# Fitting a nanobody to an XRE family regulator

A surface that mixes charged side chains, nonpolar groups and exposed backbone poses a chemical problem: covering it releases water, but every polar group buried without a partner carries a cost. Here that surface belongs to an XRE family transcriptional regulator from Streptomyces, and the binder is a nanobody. All structures and binding effects are computed rather than measured.

Target sequence: MELAQEVGERLRRLRQGCGLSLSELARRSGVGKGTLSELETGRRNPTLETLYALTTALEAPLSTVVGPAPVQGAAVHAVLTDRVQDAAAVSEVYRIRIQSGAVQRSAAHVPGTEEHLLVFSGTARVGPASAPFEVSPGGHARWAADVPHQYEAVGRDVEGLLVVRYPVE

Starting nanobody: EVQLVESGGGLVQAGGSLRLSCAASGFEVEVLSMYWYRQAPGKQRVVVASINMDGIIKYSNSVKGRFTISRDNAKNTVYLQMNSLKPEDTAVYYCARSLGLSRSRPDHWGQGTQVTVSS

Folding the sequences together gives this model.
Amino acid sequence: MELAQEVGERLRRLRQGCGLSLSELARRSGVGKGTLSELETGRRNPTLETLYALTTALEAPLSTVVGPAPVQGAAVHAVLTDRVQDAAAVSEVYRIRIQSGAVQRSAAHVPGTEEHLLVFSGTARVGPASAPFEVSPGGHARWAADVPHQYEAVGRDVEGLLVVRYPVE
Amino acid sequence: EVQLVESGGGLVQAGGSLRLSCAASGFEVEVLSMYWYRQAPGKQRVVVASINMDGIIKYSNSVKGRFTISRDNAKNTVYLQMNSLKPEDTAVYYCARSLGLSRSRPDHWGQGTQVTVSS
Repeated sequence: MELAQEVGERLRRLRQGCGLSLSELARRSGVGKGTLSELETGRRNPTLETLYALTTALEAPLSTVVGPAPVQGAAVHAVLTDRVQDAAAVSEVYRIRIQSGAVQRSAAHVPGTEEHLLVFSGTARVGPASAPFEVSPGGHARWAADVPHQYEAVGRDVEGLLVVRYPVE
Repeated sequence: EVQLVESGGGLVQAGGSLRLSCAASGFEVEVLSMYWYRQAPGKQRVVVASINMDGIIKYSNSVKGRFTISRDNAKNTVYLQMNSLKPEDTAVYYCARSLGLSRSRPDHWGQGTQVTVSS
């Protein structure tokens, strides 16, 4: 409930500040108007997938609506731990767990977005949905996140650090 | 209704200064990216300065060090302070906006304000 209320307020403020109606944001994001209304009023728990659909339609980093509270997707549990900005990019740093038994599928993020993963434990299968690859413990990988991409734990859960880097025009 | 209204253009001698203003309505300048573009006679419209939702500022090389973009969130207004003006700065200057950290072209434009720099 705390997550849903905080995210909902941030989302509503961002949408209204951009001069967009519920209908227009729903159209741009592909999120149903009813779902969007429930999210903005805090009556629906947000998922990682839905928040990315909305922030991508607003061309904003996920951290614009997400604070330090955990967010859950189909397979990924994510906690924002740092946000760094400079003239070249906004970078978000997440501690993540990739839960075995499911695949986290992500639509393309804002154009030019890259993701980095450092694996602490477990073996991750990550990257573009068309050509995912494995990352072993202690390994690092980078991939384009402005195309459909995915995260999967091979066998056991994966613990890691994910950096999402949004280029600044 | 989203609107952008530029003001402050005019005729100035080389070496002089002008301050352009862009009054915004129907949206908040602080939650998205704001731009100043210019279009010299016979040329394409090009970006000269930007400020994004996080306050990150960028300038084209031709104006860096001479122009300063700023915003006043309470007045919902974006400014372009232009110092050390050169004849090649002569152009129509446009205020524009785009969502978020967008790498897309702007979705709304002002009417433009003429800046003429005489030698």

Numbering is sequential along each chain, with no antibody scheme. Each variant is made from and compared with the template, the best design so far.

## K58S + R103L

What happens when Lys58 in CDR2 becomes serine and Arg103 in CDR3 becomes leucine?

Result: Predicted affinity falls sharply. In the template, Lys58 hydrogen-bonds to the backbone of target Ala87, Val168 and Glu169, while Arg103 rests against target Pro167 and Glu169. Removing positive charges near that glutamate may be costly, but the variant cannot be placed reliably.

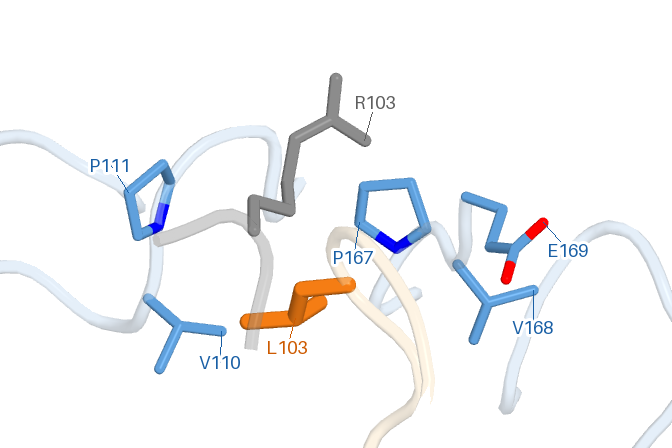
R103L near target Pro167 and Glu169, with the old side chain gray, the new one orange and target residues blue. Throughout, dashed lines are the polar contacts of just the one model drawn; the discussion ignores those that don't recur across predictions.

## N52M + S104L

How do methionine and leucine fare in place of the binder's polar Asn52 and Ser104?

Result: The pair is predicted to be very harmful. Asn52 only grazes target Val168, as Ser104 does target Glu59 and Glu169. No dependable complex emerges, and these faint contacts do not explain the loss.

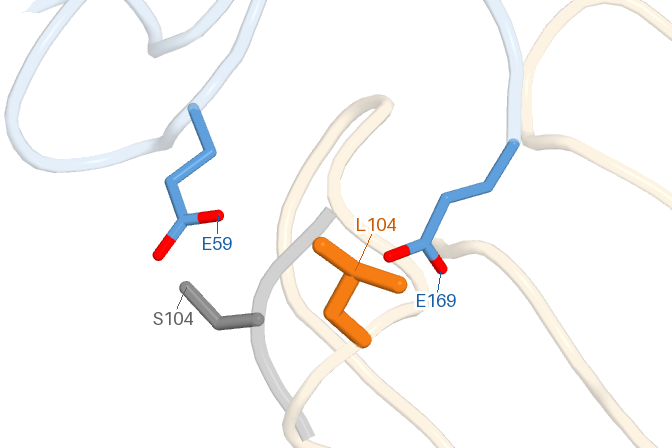
S104L, overlaid on the template's pose, near target Glu59 and Glu169.

## V31M + L99K

What if Val31 in CDR1 becomes methionine and Leu99 in CDR3 becomes lysine?

Result: This is a much poorer predicted binder. Val31 lies against target Gly17 and Cys18, and Leu99 against target Cys18, Leu58 and Glu59. A charge may suit this partly nonpolar patch badly, though the variant's placement is uncertain and methionine could also contribute.

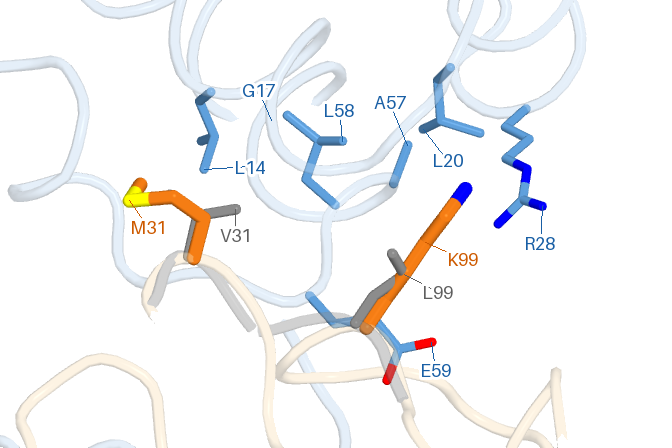
L99K and V31M, overlaid on the template's pose, near target Gly17, Leu58 and Glu59.

## K58M + R103F

Can methionine and phenylalanine stand in for the binder's Lys58 and Arg103?

Result: Predicted binding is greatly reduced, with no trustworthy docked arrangement. Methionine approaches lysine's length but cannot donate its hydrogen bonds, and phenylalanine offers target Glu169 no countercharge. Bulk alone seems insufficient at one or both positions.

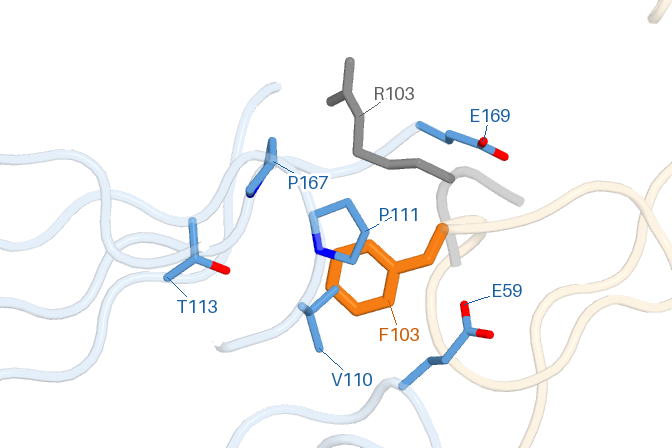
R103F, overlaid on the template's pose, near target Val110, Pro167 and Glu169.

## L99F + R103L

What follows when CDR3 takes phenylalanine at 99 and leucine at 103?

Result: The combination is computed to be unfavorable. Phe99 keeps leucine's partners and also reaches target Leu20 and Arg28. Leu103 trades target Pro167 for Val110 and sits uncharged beside Glu169. Losing arginine may outweigh the ring's wider reach.

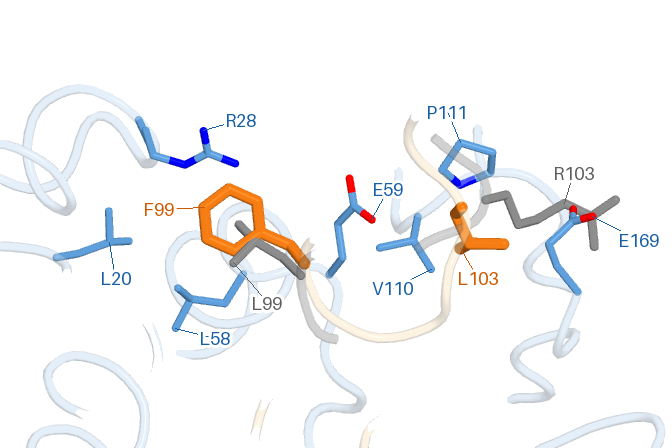
L99F and R103L with target Leu20, Arg28, Val110 and Glu169.

## F27Y + R97S

How does the binder respond when Phe27 gains a hydroxyl and Arg97 shrinks to serine?

Result: Predicted affinity falls steeply. In the template, Phe27 touches target Cys18 and Arg97 hydrogen-bonds to that residue's backbone. Serine is probably too short to keep the bond, although the new geometry is too uncertain to tell.

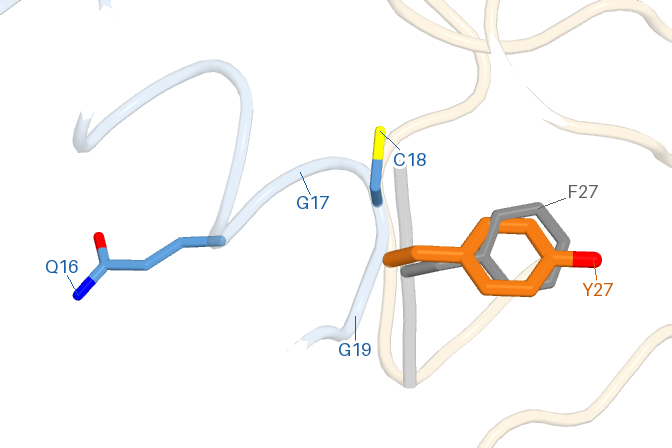
F27Y beside target Gln16, Gly17, Cys18 and Gly19.

## L101R + S102H

What do arginine at 101 and histidine at 102 do for CDR3?

Result: They are predicted to be strongly harmful, and the binding mode is unresolved. Leu101 pairs its backbone with target Glu59 and leans on target Pro61 and Val90, whereas Ser102 hardly meets the target. Putting a charge against those nonpolar residues is a plausible cause.

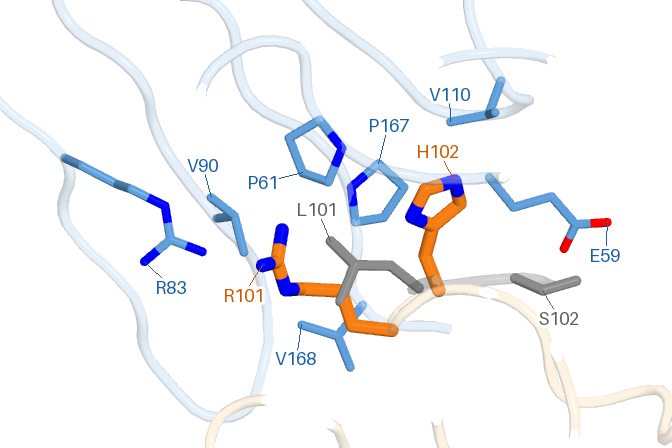
L101R and S102H near target Glu59, Pro61, Arg83 and Val90.

## D54F + R103K

What if Asp54 in CDR2 becomes phenylalanine while Arg103 becomes lysine?

Result: Predicted binding is improved, and this variant becomes the template. Asp54 forms a salt bridge with target Arg83. Phe54 gives that up but nestles against target Pro61, Arg83, Gln85 and Val90, keeping the backbone hydrogen bond to Gln85. Lys103 preserves the positive charge and the contacts with target Pro167 and Glu169.

Water competes with surface salt bridges, so covering nonpolar atoms may be worth more here, though neither substitution is tested alone.

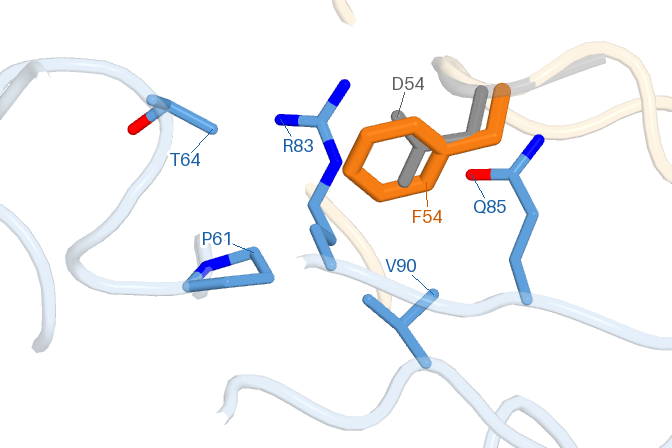
D54F among target Pro61, Thr64, Arg83, Gln85 and Val90.

## L32V + R97L

How does the binder fare with valine for Leu32 and leucine for Arg97?

Result: The variant is a far poorer predicted binder and cannot be positioned with confidence. Leu32 only brushes target Cys18, but Arg97 bonds to its backbone, which a leucine side chain cannot do. That missing bond is the likelier explanation.

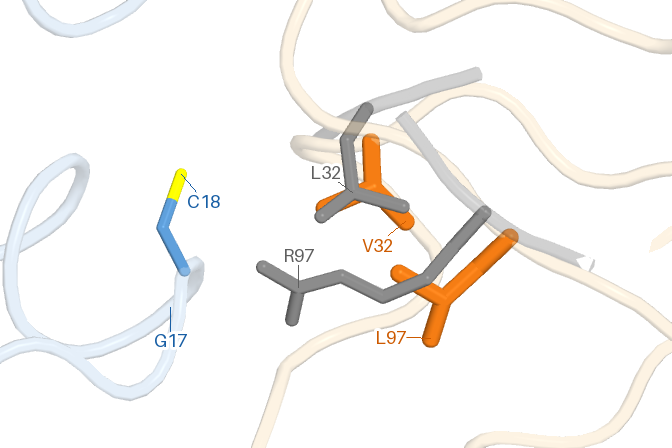
L32V and R97L beside target Gly17 and Cys18.

## V31F + L99F

What happens when the binder's Val31 and Leu99 both become phenylalanine?

Result: Predicted affinity rises, and both substitutions join the template. Phe31 keeps target Gly17 and exchanges Cys18 for Arg13 and Leu14, while binder Leu32 settles onto Cys18. Phe99 adds target Leu20, Arg28 and Leu58 to Cys18 and Glu59.

The rings appear to cover this largely helical surface more fully. L99F also occurs in the unfavorable pairing with R103L, so its wider contacts do not guarantee a gain.

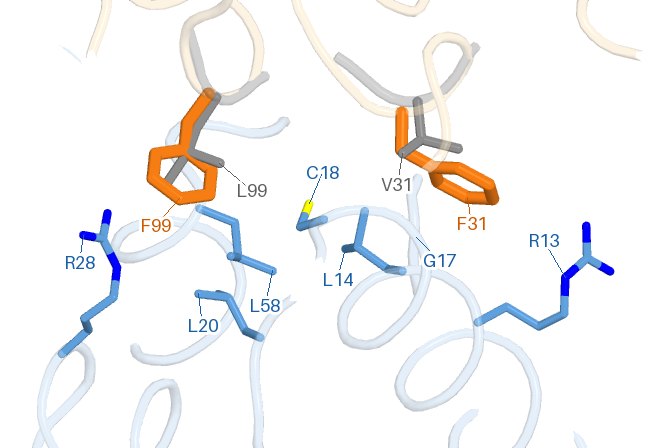
L99F and V31F with target Arg13, Leu14, Leu20, Arg28 and Leu58.

## K58S + L101F

What comes of shortening the binder's Lys58 to serine while enlarging Leu101 to phenylalanine?

Result: This is computed to be highly unfavorable. Ser58 loses the hydrogen bond to target Ala87 and scarcely reaches Glu169. Phe101 spreads onto target Ala60 and Tyr166 but loses its backbone pairing with Glu59. The added packing apparently fails to repay the lost bonds.

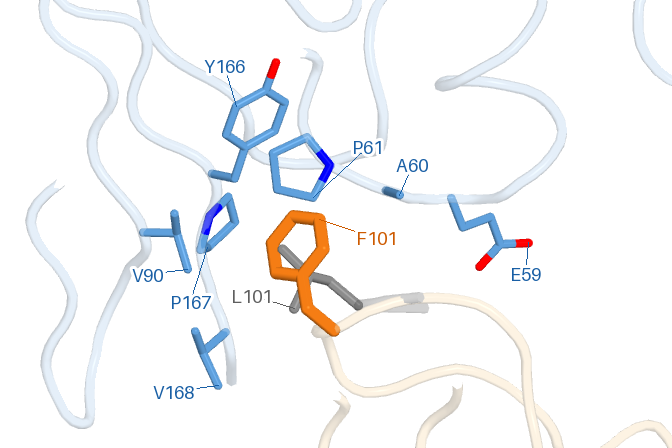
L101F near target Glu59, Ala60, Pro61 and Tyr166.

## K103R + S104R

What if CDR3 carries arginine at both 103 and 104?

Result: The pair is predicted to be helpful and is carried forward. Lys103 simply lies against target Glu169. Arg103 hydrogen-bonds to the backbone of target Pro111 and Glu169 and stretches along Pro167 to Glu169, a role that suits its branched, donor-rich tip.

Arg104 finds no lasting partner, where serine just grazed target Glu59. It may still influence loop shape or electrostatics, so the credit stays with the pair.

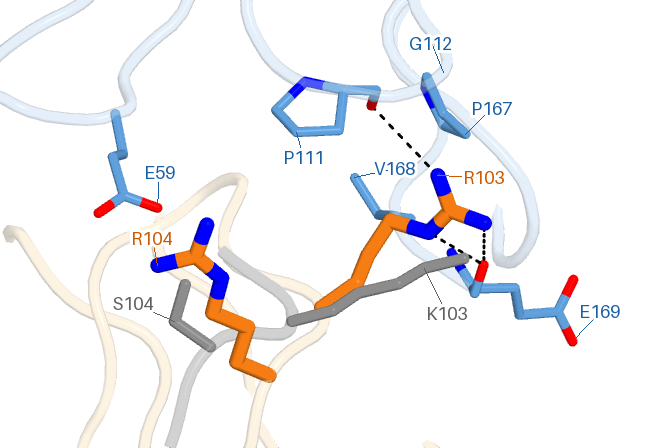
K103R and S104R with target Glu59, Pro111, Pro167 and Glu169.

## E28R + I56E

What is the effect of reversing the charge of binder Glu28 and making Ile56 acidic?

Result: Predicted binding is reduced. Arg28 retains the backbone bond with target Gly17 but forfeits glutamate's salt bridge to target Arg13. Glu56 keeps target Ala87 while losing Gln85 and Asp86. Like charges may repel at both places.

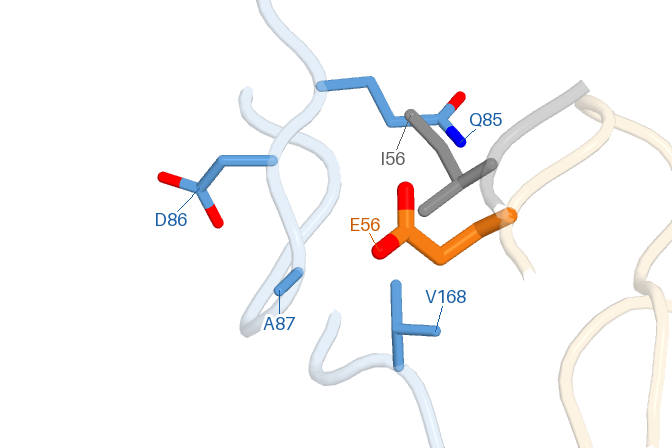
I56E beside target Gln85, Asp86 and Ala87.

## F31W + R97I

How do tryptophan at binder position 31 and isoleucine at 97 fare?

Result: Predicted affinity falls a long way, leaving no credible bound structure. Tryptophan may be too large for Phe31's place against target Arg13, Leu14 and Gly17. Isoleucine also cannot reproduce Arg97's bond to target Cys18, so either could be responsible.

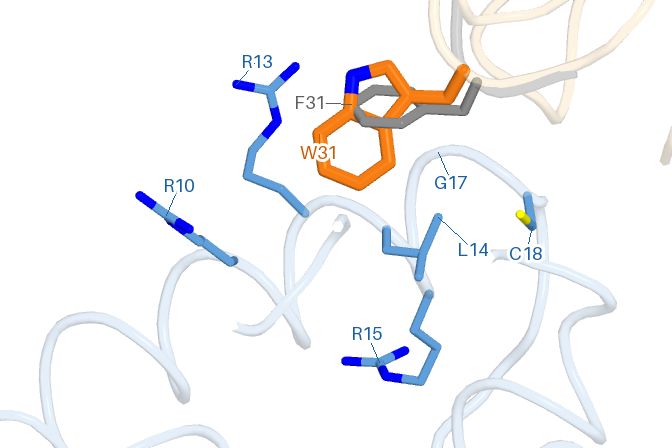
F31W, overlaid on the template's pose, near target Arg13, Leu14 and Gly17.

## L101F + R103L

What happens with phenylalanine at 101 and leucine at 103 in CDR3?

Result: The change is predicted to be very harmful. Phe101 still covers target Ala60 and Pro61 but again lacks the backbone bond to Glu59. Leu103 loses the bonds to target Pro111 and Glu169, and binder Arg97 loses its bond to target Cys18. Nonpolar contact seems a poor replacement for these links.

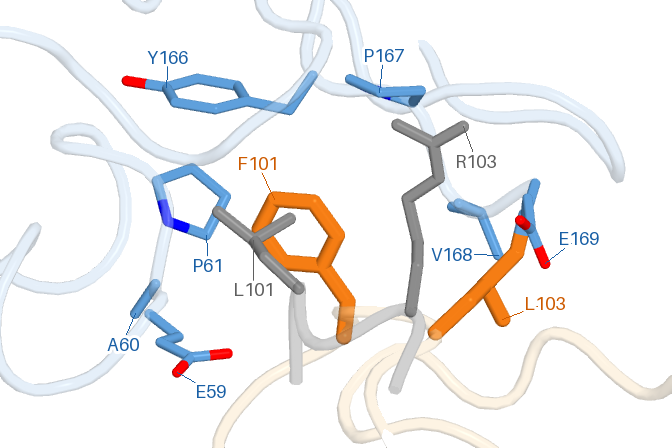
L101F and R103L with target Glu59, Pro61, Val168 and Glu169.

## F27V + L101E

What if the binder's Phe27 becomes valine and Leu101 becomes glutamate?

Result: Predicted binding is much reduced. Position 27 is peripheral with either side chain. Glu101 keeps the backbone bond with target Glu59, but its packing shrinks to Pro61, abandoning Ala60, Val110 and Tyr166. An acid probably fits badly on nonpolar surface beside another acid.

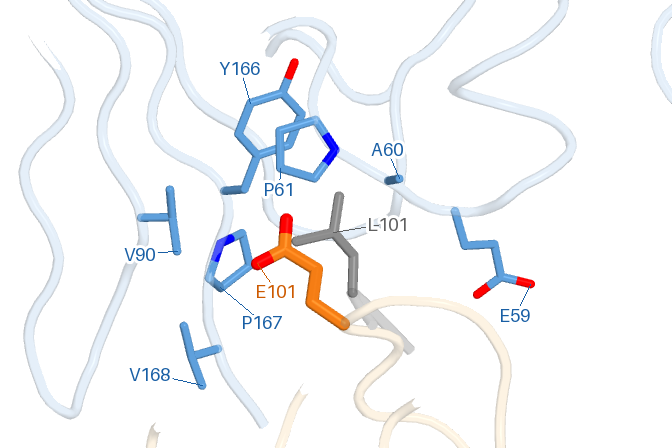
L101E near target Glu59, Ala60, Pro61 and Tyr166.

## The design with V31F + D54F + L99F + S104R

The best design is the template produced by K103R + S104R, a far better predicted binder than the start, with a confidently modelled interface. Position 103 has returned to its original arginine.

Final nanobody: EVQLVESGGGLVQAGGSLRLSCAASGFEVEFLSMYWYRQAPGKQRVVVASINMFGIIKYSNSVKGRFTISRDNAKNTVYLQMNSLKPEDTAVYYCARSFGLSRRRPDHWGQGTQVTVSS

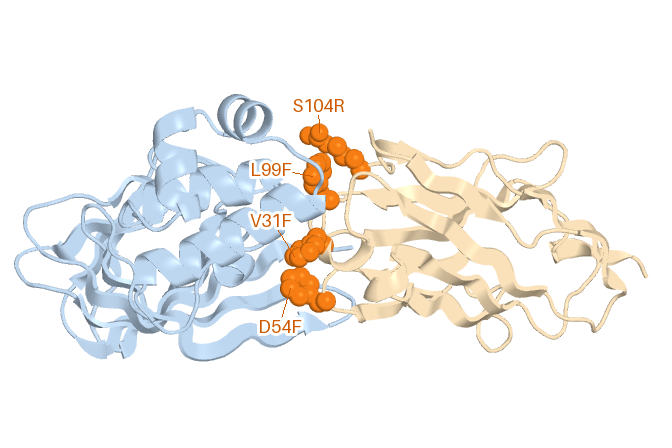
The final complex, with the target pale blue, the binder pale orange and side chains that differ from the start as orange spheres.

## What this target wants

The predictions favor broad packing held in register by hydrogen bonds to the target's backbone. Phenylalanine suits binder position 31 against target Arg13 and Leu14, position 54 against target Pro61, Arg83 and Val90, and position 99 against target Cys18, Leu20 and Leu58. Aliphatic side chains suit 56, along target Gln85 to Ala87, and 101, where leucine combines packing with a backbone bond to target Glu59.

Long, positively charged donors are favored at binder positions 58, 97 and 103. Lys58 reaches the target backbone at Ala87, Arg97 at Cys18, and Arg103 at Pro111 and Glu169. The binder's Glu28 and Glu30 complement target Arg13, while Arg104 has no clear direct role.

Because substitutions come in pairs, each single-position preference is an inference. Taken together, the predictions argue against short or nonpolar replacements for those donors, against charge at 56, 99 or 101, against a positive residue at 28, and against phenylalanine at 101.